Client: The target is an exonuclease domain-containing protein from a candidate division TA06 bacterium.

Target sequence: MSPFGDDTPEAETFLDVETTGAQEPKAMSMGEYKIRVVGALIDIDKNNHPYFLPRFEIPSEPYSKDFTSFHGLPHDEMTEKQLNQSKWWLEQFKLCFGLALEGKLTIDQMLRLEGWAILGSKDDPQWGEGNTIRRYLVPK

Starting minibinder: DRDRIREALRREAFREFLANMSPPNLFEVLVRIGDKDKVEALLESAPPDSPTARIFRKVLEELD

Consultant: All structures and outcomes here are computed, not measured by experiment.

Client: The first trial is F17W, in the binder's helix 1. Should it be avoided?

Consultant: The starting design has no reliable placement on the target, so F17 has no known partners. Yes, predicted binding drops. The placement stays uncertain with tryptophan, leaving no contacts to explain why.

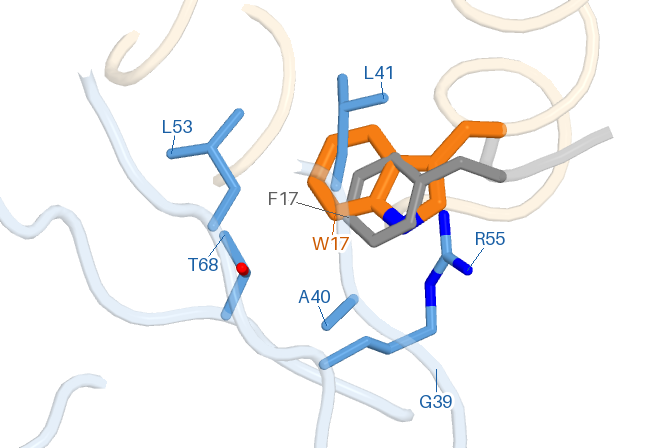
F17W near target L41, L53 and R55, with the old side chain gray, the new one orange and target residues blue. These views use one predicted model apiece and draw its polar contacts as dashes; some don't hold up in repeat predictions, and the text doesn't count them.

Client: True or false: R32M, in helix 2, where contacts are equally uncertain, weakens binding.

Consultant: True, it is predicted to be weaker. Methionine removes a positive charge, but the binder still finds no dependable position.

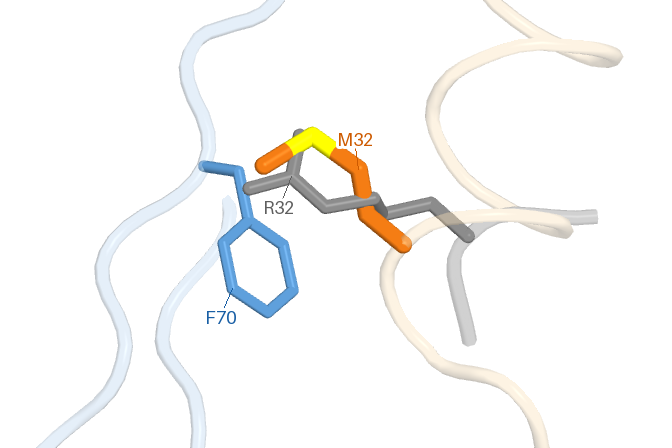
R32M near target F70.

Client: Does G34D, at a loop glycine with no established partner, reduce the binder's hold?

Consultant: Yes, the modelled hold is reduced, and the placement remains unresolved. The loop may need glycine's flexibility, though that is only a guess.

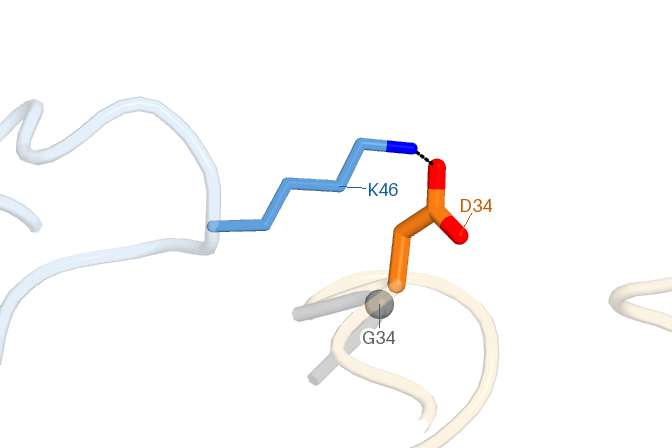
G34D near target K46.

Client: Back at R32, whose partners are unknown, sort R32F: stronger, weaker or no change.

Consultant: Weaker, by prediction. Like methionine, the aromatic ring fails to settle the binder, so the starting sequence remains the working design.

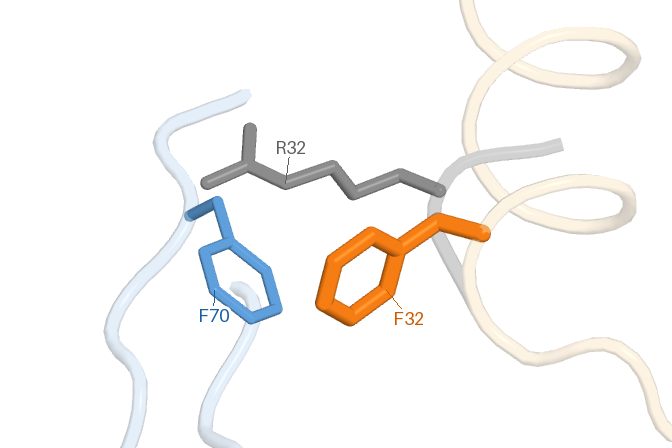
R32F near target F70.

Client: P24, early in helix 2, has no assignable contacts either. Should P24L be avoided?

Consultant: No, it boosts predicted binding and enters the working design. The binder now has a credible placement, with L24 against target K122, D124 and W127. Leucine probably reaches far enough to cover the tryptophan ring and the carbon portions of the charged side chains.

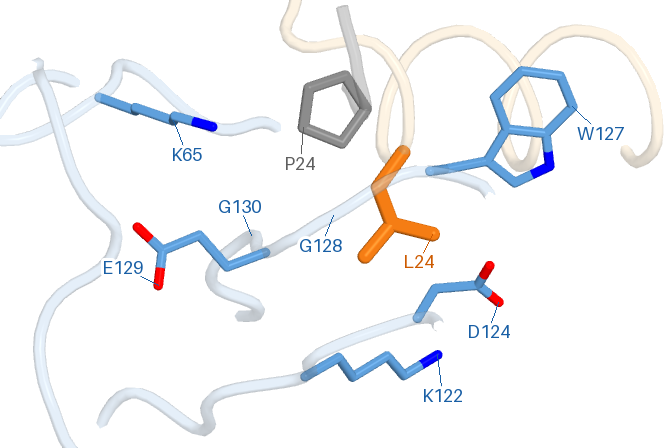
P24L with target K122, D124 and W127.

Client: Binder I55, in helix 4, rests on target W127. True or false: I55V makes a weaker binder.

Consultant: False, it is predicted to be stronger, and we keep it. Valine still touches W127, which binder R54 now meets too, while binder M21 and N25 reach target T68 and F67, respectively. The smaller side chain may let the binder sit closer.

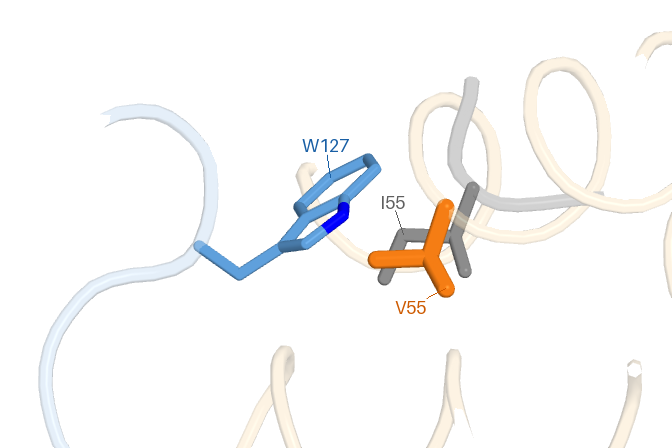
I55V beside target W127.

Client: Binder L24 lies against target K122, D124 and W127. Does L24A loosen the hold?

Consultant: Yes, the computed hold slackens. Alanine retains only W127. Since leucine beats both proline and alanine, this position appears to need hydrophobic reach.

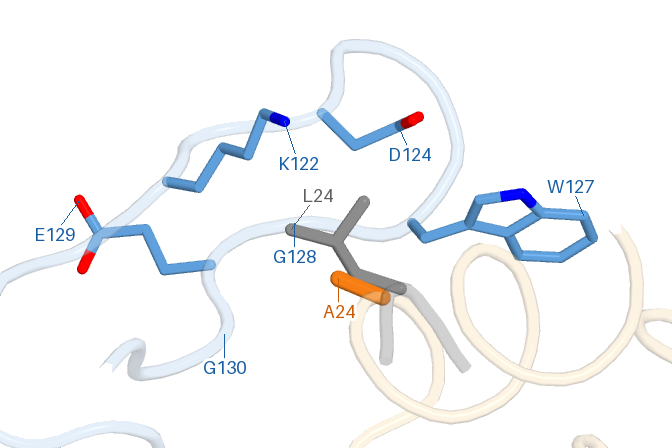
L24A with target K122, D124 and W127.

Client: Binder E28, in helix 2, forms a salt bridge with target K122. Is E28K stronger, weaker or no change?

Consultant: Essentially no change is predicted, so E28 stays. Lysine loses the bridge and only grazes target T132. Some packing shifts, while binder N25 gains a hydrogen bond to target T68 and the backbone of binder A19 gains one to target R55. These may compensate, or the bridge may contribute little.

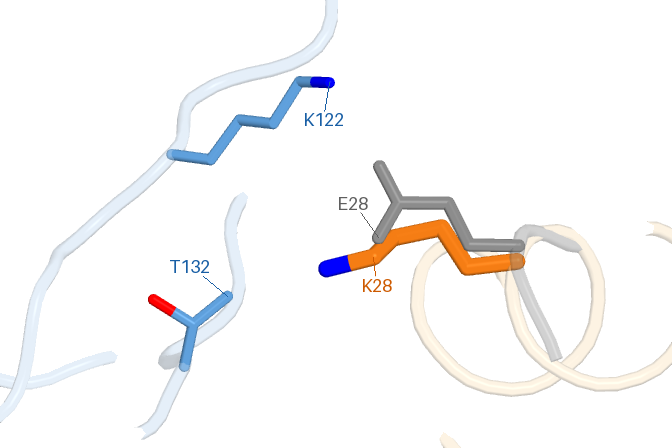
E28K with target K122 and T132.

Client: Binder R32 now leans on target F70. Should R32I be avoided?

Consultant: Yes, expected binding falls, although isoleucine also touches F70. All three hydrophobic replacements have fared worse, suggesting that arginine's charge or long, flexible shape matters.

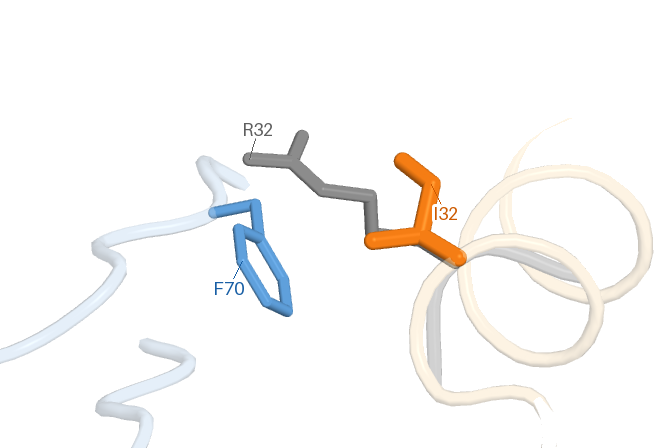
R32I beside target F70.

Client: Binder M21, in the loop after helix 1, touches target T68. True or false: M21V weakens binding.

Consultant: False, predicted binding strengthens, and V21 is carried forward. It nestles against target R55, D66 and F67. Binder F17 leaves target G39, A40 and L41, but binder A13 meets L41, and binder R10 touches target D43 and hydrogen-bonds to the backbone of target I42. Compact valine seems to let helix 1 reseat along that strand.

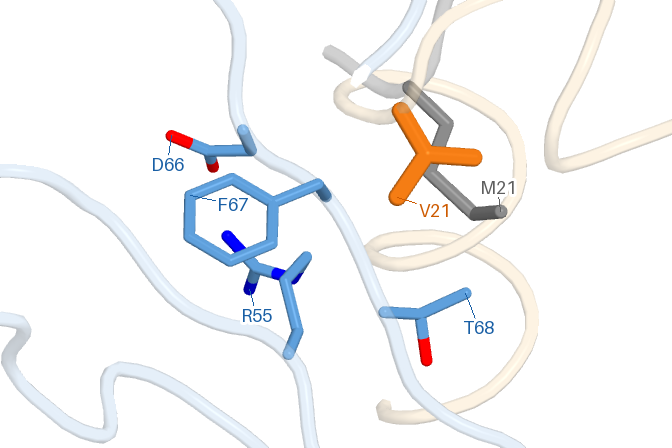
M21V with target R55, D66, F67 and T68.

Client: Binder I33, in helix 2, contacts target D45 and Y51 and shares a backbone hydrogen bond with target K46. Does I33V reduce the hold?

Consultant: Yes, in the model it does. Valine preserves those contacts, but the binder loses the R10 hydrogen bond, the A13 contact and the packing of N20 on target D66, while its F17 shifts onto target L41 and R55. The shorter side chain may indirectly unsettle helix 1.

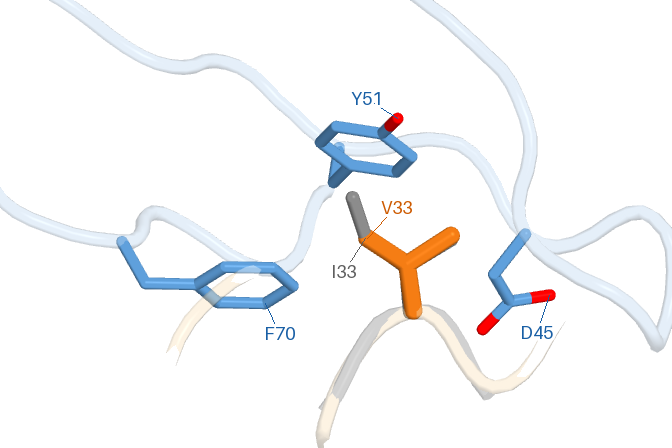
I33V with target D45, Y51 and F70.

Client: Binder K58, in helix 4, lies along target Q126 and W127. Where does K58L belong: stronger, weaker or no change?

Consultant: Weaker, as computed. Leucine keeps W127 but loses Q126. Lysine's long chain and polar tip probably suit this mix of aromatic and polar neighbours better.

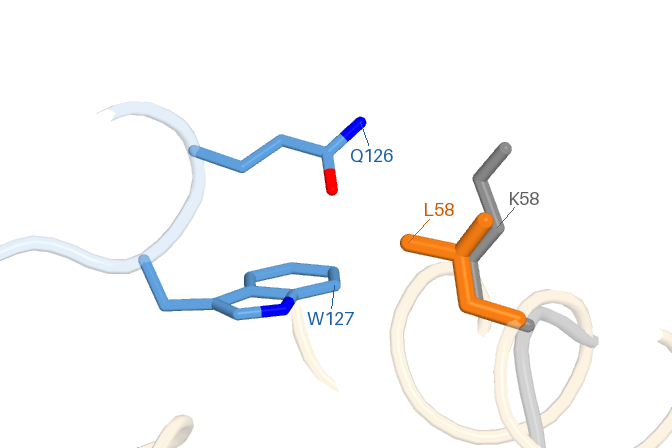
K58L with target Q126 and W127.

Client: Binder N20, in helix 1, sits against target R55 and D66. Should N20D be avoided?

Consultant: Yes, predicted binding drops sharply. Aspartate forms a salt bridge with R55, but brings its negative charge close to D66, and binder E16 loses its own bridge to R55. The R10 hydrogen bond and A13 contact also disappear. Neutral asparagine likely fits between the opposite charges without repulsion or competition.

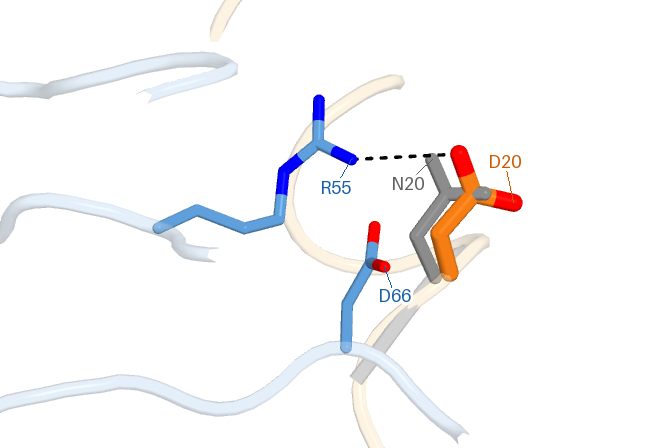
N20D with target R55 and D66.

Client: Binder V29, in helix 2, touches target L53. True or false: V29N makes a weaker binder.

Consultant: True, according to the prediction. Asparagine still touches L53 and adds a hydrogen bond to target T68, but binder R10 and A13 lose their contacts along target L41 to D43. An amide is probably a poor match for leucine's oily surface.

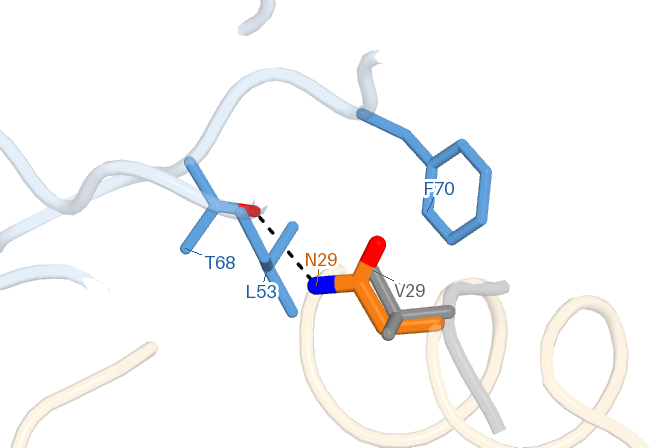
V29N with target L53, T68 and F70.

Client: Binder N25, in helix 2, contacts target F67 and T68 and hydrogen-bonds to the backbones of target T68 and N131. Does N25Q reduce the hold?

Consultant: No, the modelled hold becomes firmer, and Q25 joins the working design. Glutamine keeps the same partners, while binder R10 gains target L41 and binder F17 leaves T68. The extra length may allow more comfortable hydrogen bonds, though the contacts alone don't settle this.

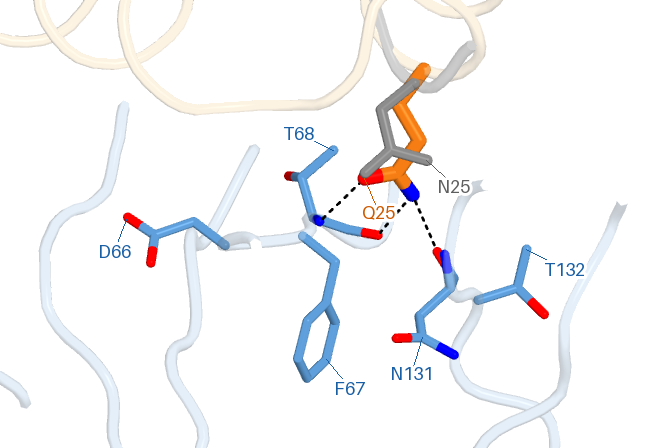
N25Q with target F67, T68 and N131.

Client: Binder L18, in helix 1, has no lasting contact with the target. Sort L18F: stronger, weaker or no change.

Consultant: Much weaker, by prediction. Phenylalanine reaches target L53, but binder F17 shifts onto target A40, L41 and R55, and binder R10 loses its grip on target L41 to D43. The bulky ring probably pushes helix 1 out of position.

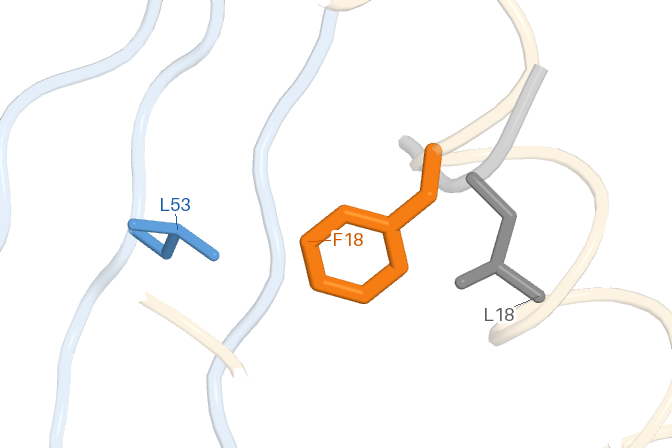
L18F beside target L53.

Client: Which design is best overall?

Consultant: The one carrying M21V/P24L/N25Q/I55V. It is predicted to bind far better than the start, with a confidently modelled interface.

Final sequence: DRDRIREALRREAFREFLANVSPLQLFEVLVRIGDKDKVEALLESAPPDSPTARVFRKVLEELD

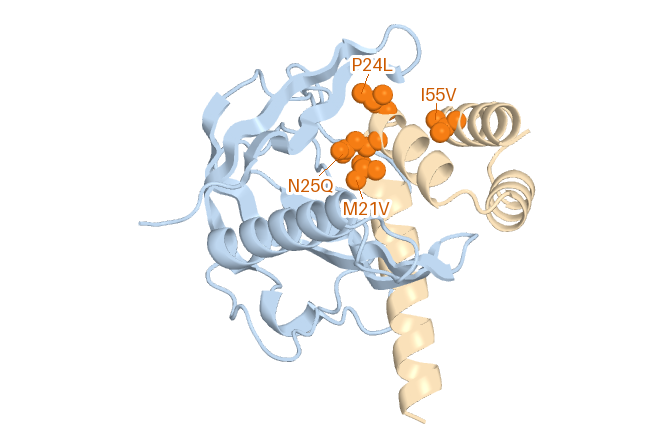
The final complex, with the target pale blue, the binder pale orange and side chains that differ from the start as orange spheres.

Client: What does this target want from a binder?

Consultant: The predictions favor surrounding target W127 with binder P23, L24, F27, R54, V55 and K58. Position 24 prefers leucine's reach, 55 the smaller valine and 58 a long, charged side chain.

At target F67 and T68, they favor compact valine at binder position 21 and glutamine at 25 for bonding to the target's backbone. Binder V29 supplies a hydrophobic partner for target L53, R32 covers target F70, and I33 meets target D45 and Y51.

Along helix 1, binder R10 pairs with target D43 and the I42 backbone, binder A13 and F14 cover target L41, and binder F17 meets target L53. Binder E16 bridges to target R55, beside a neutral N20. The bridge from binder E28 to target K122 appears dispensable.

In the binder, the predictions argue most strongly against negative charge at 20 and aromatic bulk at 18. They also disfavor shortening 24 or 33, an amide at 29, and hydrophobic replacements at 32 or 58. A new contact tends not to pay when it displaces helix 1 from the target's strand.